Designing a nanobody against amicyanin

This site on amicyanin, from Alphaproteobacteria, posed a problem of mixed chemistry. Its strands and loops placed several aspartates among basic and hydrophobic side chains, so a binder had to cover nonpolar surface while finding partners for any polar groups it shielded from water.

The target sequence was: MRLISRRTMLAILAGMSFAPAVAARADTQLHVIEIDKMKFGAAPAEIHVGDTIVWKNIDLVKHTATARDGSFDIDLPRKSQDSMIVKTPGTVEVYCRYHPGMIMTLVVTA

The starting nanobody was: QVQLQESGGGLVQAGGSLRLSCTTSGRTFSIHSVSWFRQAPGEEREFVGAIRWDDGSAYYADSVKGRFTISRDNAKNTFYLQMNSLKTEDTAVYYCAALGRGNGFGIREYIRYWGQGTQVTVSS

The predicted pose of the binder on its target:
């Protein structure tokens, strides 16, 4: 796992095209989880609310990163990636809808 | 942005069937999926299943797989949960929810919108 730096700029997300203020974020980290050989890569050691997860499928078959609790379901065609902001603390099991035995656990703290 | 209203809850005997409805209104252009959750007294809210907005594919929690089916009436923005072979442990308040997918500066943000809930009671 590679962490992109603790020095991420603090920004406030304004959310509207005419909003007068730039949203500020606390220091956040980016986590890359590779999917290869029908397996999720190692779970990041620490994930905090506001962090970004990049799901990177380097397999030649399609996968998903799907939360067992229904909080997300991300399509990952072969050789593709997609990202999400982590918004909910707690423990979530993630699986692939095409390969139900592909499972990992994310632990998210506030 | 999106509003959801459940209906169709009630009392049913074990082994019976019941169909819940969820009507969506408001802004739906960023909705990823519509889901059903349930919460029994003294328990945490549990995912039941979801249907994708874009292609209509559905997936389910193991506890209901094979017994429950989610479908959509696109013309009326209505989603259904068909519950067959009901068991007393299916007794819960059932919630319809939408999973929105916003644009957070090129990074996807998932936001959930909740309905009010409808009671399902399965008697033995």
């Amino acid at each position: 796992m590679r962490l992109i730096s603790r020095r991420t700029m603090l920004a406030i997300l304004a959310g509207m095209s005419f909003a007068p203020a730039v949203a500020a974020r606390a220091d956040t980290q980016l986590h890359v989880i590779e999917i290869d050989k029908m397996k999720f890569g190692a779970a990041p050691a620490e994930i905090h609310v506001g962090d970004t997860i990049v799901w990177k499928n380097i397999d030649l078959v399609k996968h998903t990163a799907t939360a067992r609790d229904g909080s997300f379901d991300i399509d990952l065609p072969r050789k593709s990636q997609d990202s999400m902001i982590v918004k909910t603390p707690g423990t979530v099991e993630v699986y692939c809808r095409y390969h139900p035995g592909m499972i990992m656990t994310l632990v998210v703290t506030a | 942005q999106v509003q959801l209203q459940e209906s169709g809850g009630g009392l049913v005997q074990a082994g019976g069937s019941l169909r819940l409805s969820c009507t969506t209104s408001g802004r739906t252009f960023s909705i990823h999926s519509v889901s059903w959750f349930r919460q029994a007294p003294g328990e945490e809210r549990e995912f039941v299943g979801a249907i994708r907005w874009d292609d209509g594919s559905a997936y389910y929690a193991d506890s209901v797989k094979g017994r429950f089916t989610i479908s959509r009436d696109n013309a009326k923005n209505t989603f259904y949960l068909q519950m067959n072979s009901l068991k007393t442990e299916d007794t819960a308040v059932y919630y319809c929810a939408a999973l929105g997918r916003g644009n957070g500066f090129g990074i996807r943000e998932y936001i959930r919108y909740w309905g009010q809930g409808t009671q399902v009671t399965v008697s033995s």

All structures and binding outcomes here were estimated by computation, and none was measured. Numbering is sequential along each chain and follows no antibody scheme.

In the starting model, the binder's His32 in CDR1 met target Asp73, while Arg52 in CDR2 formed salt bridges with target Asp73 and Asp75. The binder's CDR3 lay against the target strands carrying Phe72 and Met84, and its framework Phe47 touched the target loop at Asp69 and Gly70.

In the presence of the first change, R108N, predicted binding appeared enhanced. Arg108 in the binder's CDR3 had made a salt bridge with target Asp82 and a backbone hydrogen bond with target Ile85. Asn108 kept that backbone bond, hydrogen-bonded to Asp82, added bonds to the backbone of target Ser83 and rested against target Met84. Closer pairing with this strand probably outweighed the lost salt bridge, and the change was carried forward.

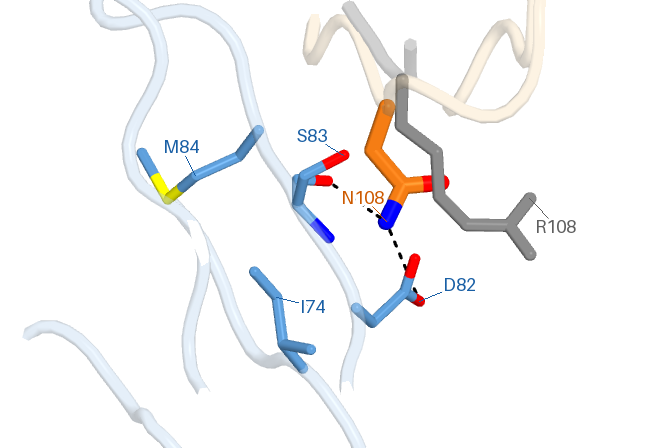
R108N is shown with the old side chain in gray, the new one in orange and target Ile74, Asp82, Ser83 and Met84 in blue. The close-ups each come from a single predicted structure, whose polar contacts are dashed; the text follows the consensus of the predictions, so the two can differ.

Against the best design so far, I111T was predicted to make a far poorer binder. Ile111 in CDR3 had only grazed target Lys87, yet with threonine the nanobody could not be placed reliably. So slight a contact did not explain the loss, though the isoleucine may have supported its own loop.

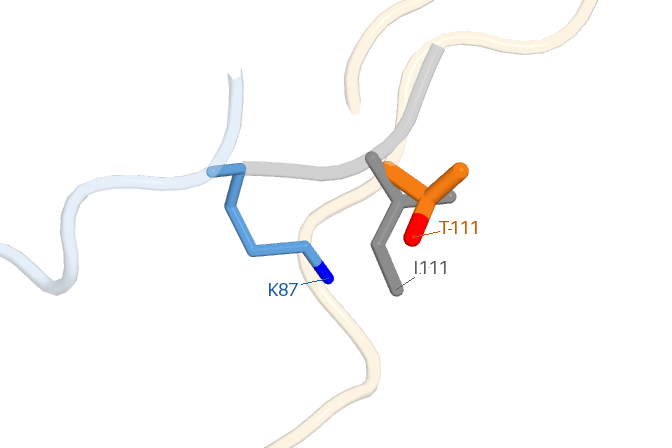
I111T is overlaid on the earlier pose beside target Lys87.

L99Y, compared with the best design so far, came out worse in the prediction. Leu99 in CDR3 had rested on target Ser71, whereas tyrosine also reached Gly70, and the pose shifted. The binder's His32 left target Asp73 for Gly70 and Phe72, its Ser33 bonded to the Gly70 backbone, and its Phe47 lost Gly70. The larger ring seemed to push the nanobody into a less favorable position, and leucine stayed.

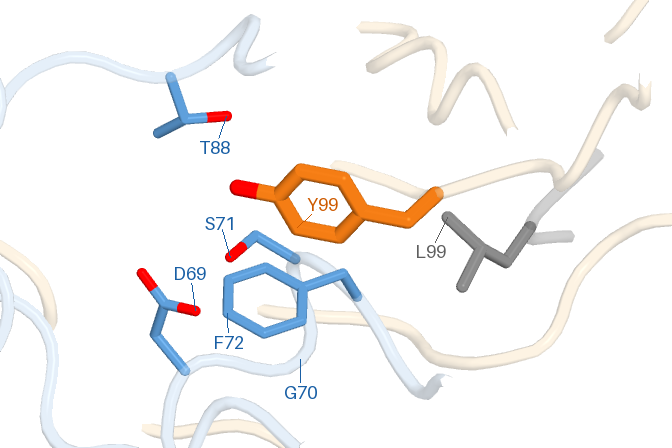
L99Y is shown with target Asp69, Gly70, Ser71, Phe72 and Thr88.

With Y59V and N108R together, predicted binding appeared greatly diminished, and no dependable pose emerged. Tyr59 in CDR2 had lain against target Thr66 and Arg97, which a short valine might not reach. The return to Arg108 also undid the earlier gain, but the starting design had docked with that arginine, so suspicion fell on the missing tyrosine.

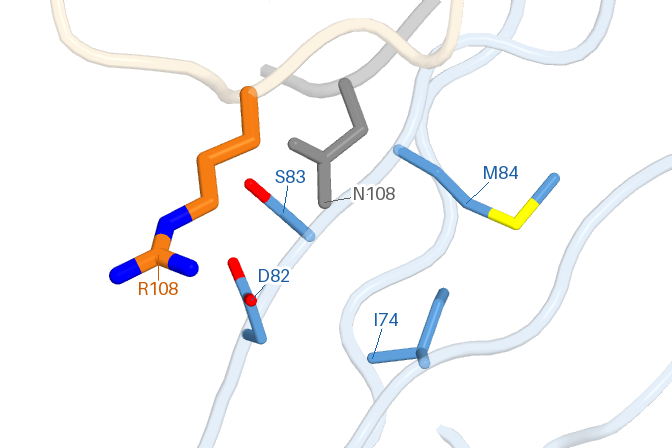
N108R is shown with target Ile74, Asp82, Ser83 and Met84.

Against the best design so far, I107L with Y110S was predicted to leave a much poorer binder, with no settled placement. In CDR3, Ile107 had covered target Met84 and Ile85, and Tyr110 had covered target Phe72 and Ile74. The variant reshaped one hydrophobic side chain and removed the other's ring, and this comparison could not separate the effects.

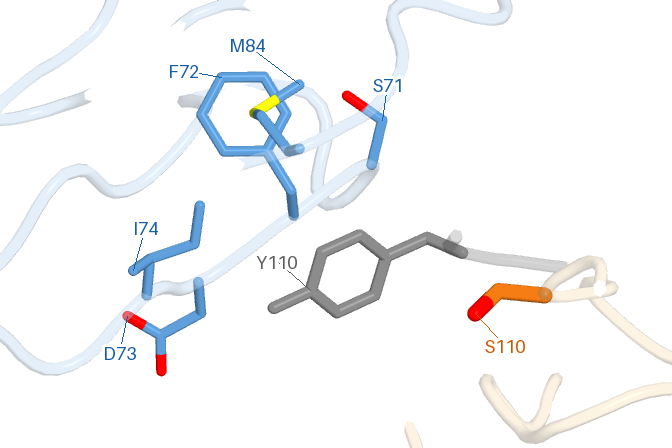
Y110S is overlaid on the earlier pose near target Phe72, Asp73, Ile74 and Met84.

H32F versus the best design so far was computed to be far worse, leaving the pose uncertain. The binder's His32 had leaned on target Asp73 and hydrogen-bonded to its backbone. Phenylalanine offered a ring without the nitrogens needed for that bond, probably a poor exchange beside an acidic residue.

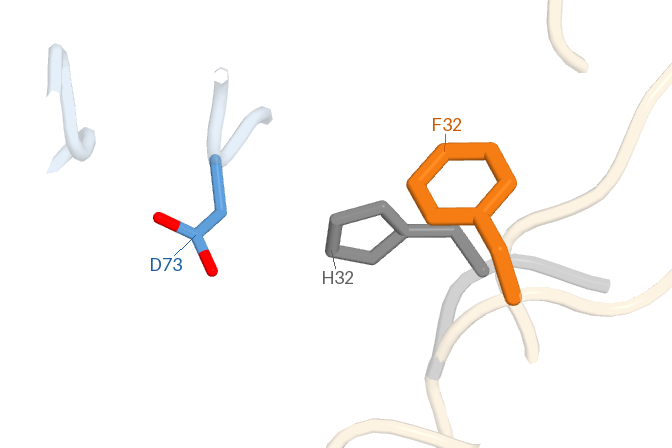
H32F is overlaid on the earlier pose beside target Asp73.

In the presence of S57Y and R112S, modelled binding appeared sharply reduced, and no credible complex formed. Ser57 in CDR2 had just brushed target Arg97, while Arg112 in CDR3 had bonded to the backbone of target Gly70. Crowding by the tyrosine, the shorter reach of the new serine, or both could have been responsible.

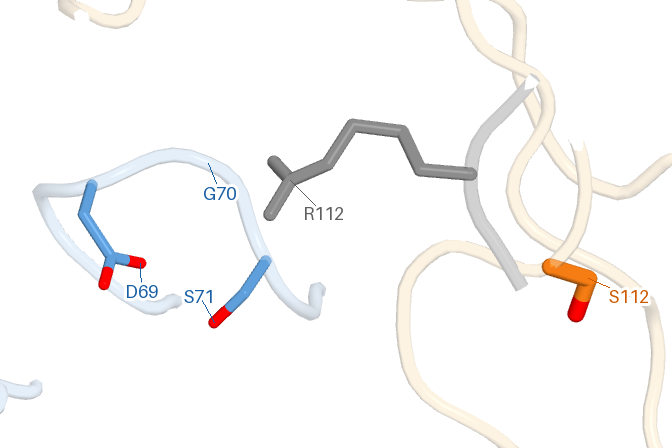
R112S is shown with target Asp69, Gly70 and Ser71.

Relative to the best design so far, L99N was predicted to give a far weaker binder that lacked a reliable pose. Asparagine is close to leucine in size but polar, which suggested that the binder needed a nonpolar surface where Leu99 had met target Ser71.

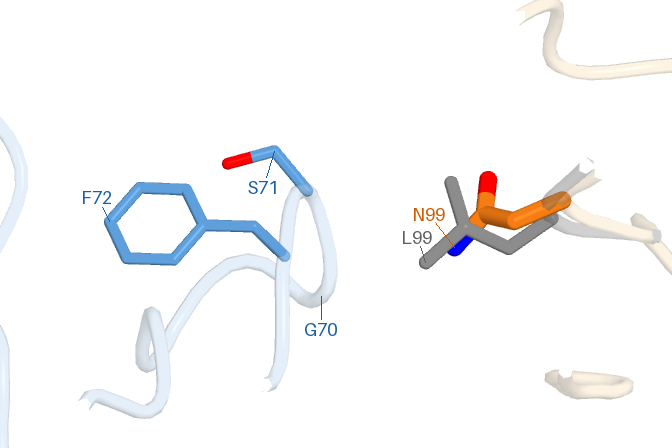
L99N is overlaid on the earlier pose near target Gly70, Ser71 and Phe72.

For R52K with L99G, the computed comparison with the best design so far was much worse, and the docking was unresolved. The binder's Arg52 had bridged target Asp73 and Asp75 despite the like charge of target Arg97 nearby. Lysine kept the charge without the broad guanidinium group, while glycine removed the side chain that had touched target Ser71. Neither change could be blamed alone.

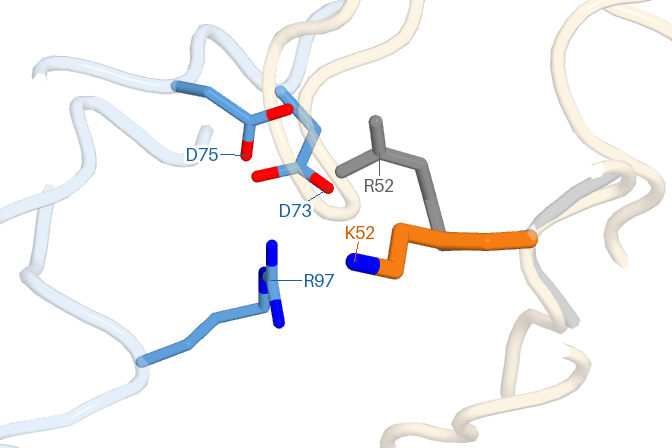
R52K is overlaid on the earlier pose near target Asp73, Asp75 and Arg97.

With S57G and Y59H in CDR2, predicted binding appeared much diminished, and the model found no convincing arrangement. Glycine may have loosened the loop near target Arg97, and histidine may have covered target Thr66 and Arg97 less well than tyrosine had. Their separate costs remained unknown.

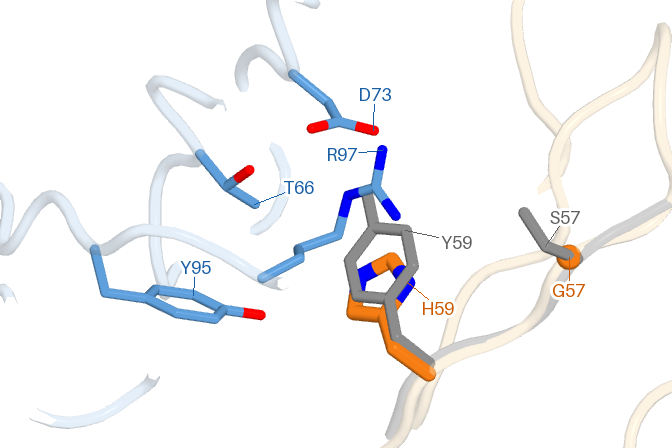
Y59H and S57G are overlaid on the earlier pose near target Thr66, Asp73, Tyr95 and Arg97.

Against the best design so far, G100T with G102S was predicted to make a far better binder. Neither CDR3 position held a steady target contact before or after. Elsewhere, the binder's Phe37 gained target Asp69, its Leu99 reached target Phe72 and its Arg112 bonded to the Asp69 backbone, while its Phe47 lost target Gly70. Replacing two flexible glycines may have steadied the loop in a shape suited to the site. Both changes were carried forward alongside R108N, with the credit belonging to the pair.

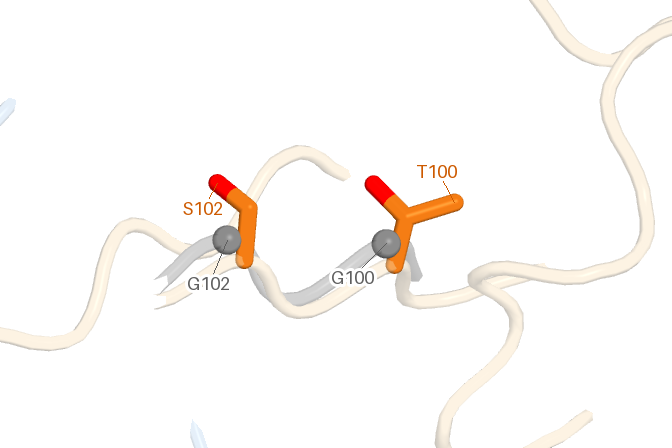
G100T and G102S are shown with no target residue close enough to be drawn.

L99P with N108Y, set against this new best design, came out far worse in the prediction and had no trustworthy pose. Proline could have distorted the binder's backbone near target Ser71 and Phe72. Equally, a bulky tyrosine might not have fitted where Asn108 had paired with the target strand from Asp82 to Ile85.

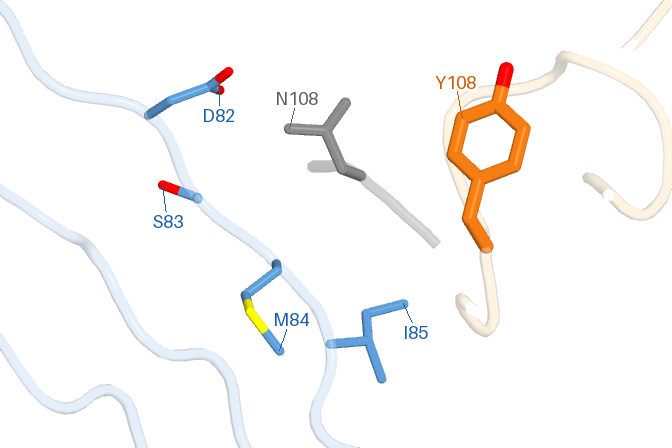
N108Y is overlaid on the earlier pose near target Asp82, Ser83, Met84 and Ile85.

In the presence of Y110S alone, predicted binding appeared greatly weakened, and the placement became uncertain. By then the binder's Tyr110 both covered target Phe72 and Ile74 and bonded to the backbone of Asp73. Serine was presumably too small for either job. This change might therefore have sufficed to spoil the earlier pairing with I107L, whose own effect stayed unknown.

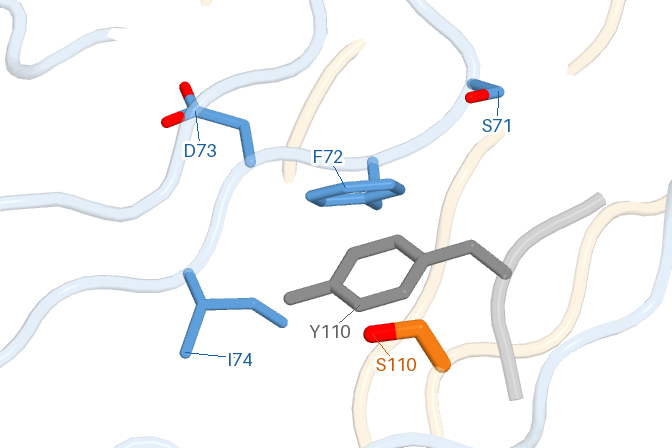
Y110S is shown with target Ser71, Phe72, Asp73 and Ile74.

Tried again on the best design so far, L99N was predicted to leave a far poorer binder, once more without a clear pose. The binder's Leu99 now touched target Phe72 as well as Ser71, and an amide was probably a poor partner for that aromatic residue. The glycine replacements had not made this change tolerable.

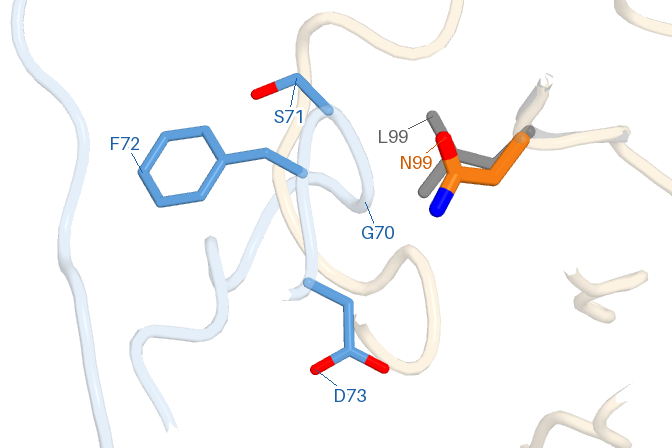
L99N is overlaid on the earlier pose near target Gly70, Ser71, Phe72 and Asp73.

L99D versus the best design so far was computed to be far worse, with no well-defined complex. Aspartate replaced the same nonpolar contact and brought a negative charge toward a target segment already carrying Asp69 and Asp73. Both burial of the charge and repulsion could have contributed.

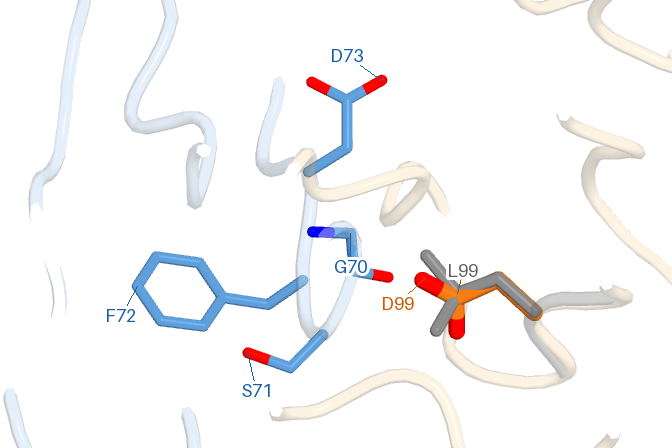
L99D is overlaid on the earlier pose near target Gly70, Ser71, Phe72 and Asp73.

With G106S and I107D in CDR3, modelled binding appeared severely diminished, and no secure pose was found. Gly106 had only skimmed target Asp82 and Ser83, but Ile107 had nestled against target Thr52, Ser83, Met84 and Ile85. A carboxylate would probably have suited that partly hydrophobic patch badly, although the serine could also have strained the loop.

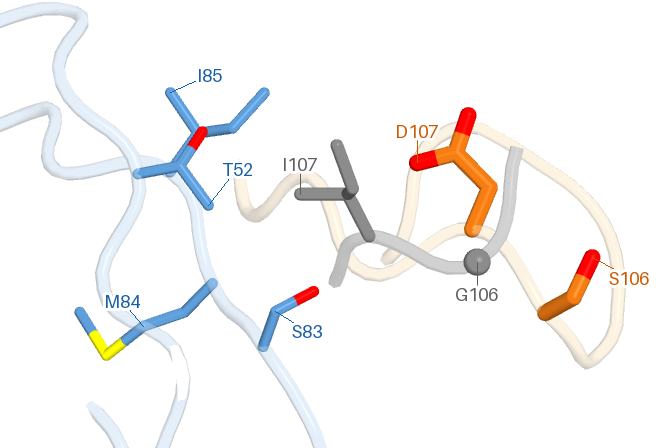
I107D and G106S are shown with target Thr52, Ser83, Met84 and Ile85.

The best design overall carried R108N, G100T and G102S. It was predicted to bind far better than the starting nanobody, and its interface was modelled with confidence.

Its sequence was: QVQLQESGGGLVQAGGSLRLSCTTSGRTFSIHSVSWFRQAPGEEREFVGAIRWDDGSAYYADSVKGRFTISRDNAKNTFYLQMNSLKTEDTAVYYCAALTRSNGFGINEYIRYWGQGTQVTVSS

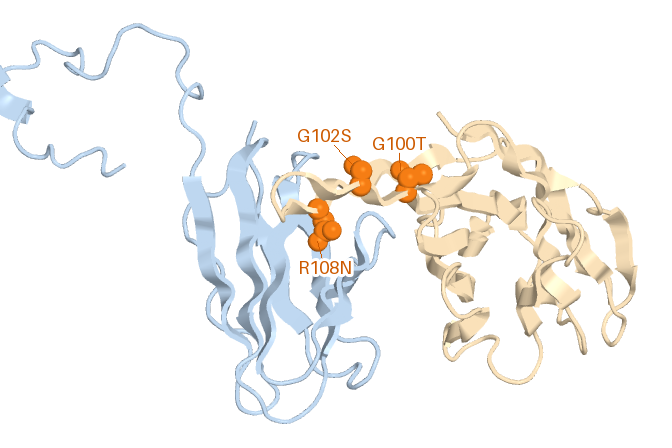
The final complex is shown with the target in pale blue, the binder in pale orange and the side chains that differ from the start as orange spheres.

Taken together, the predictions favored a CDR3 that paired with the target strand from Asp82 to Ile85 through a compact, polar Asn108, with hydrophobic Ile107 beside it. They favored the binder's aromatic Tyr110 over target Phe72 and Ile74, its medium-sized, nonpolar Leu99 against target Ser71 and Phe72, and its hydrogen-bonding His32 at target Asp73. Around these, the binder's Arg52 formed salt bridges with target Asp73 and Asp75, its Arg112 with Asp69 and its Glu109 with Lys87, while its Tyr59 lay on Arg97 and its Phe37 on Asp69, although the individual worth of these outer contacts was less certain.

The predictions also favored Thr100 and Ser102 together over two glycines, and isoleucine over threonine at binder position 111, despite little or no target contact. The clearest things to avoid were a polar, acidic or bulky residue at binder position 99, loss of the ring at 110 and loss of the hydrogen-bonding group at 32.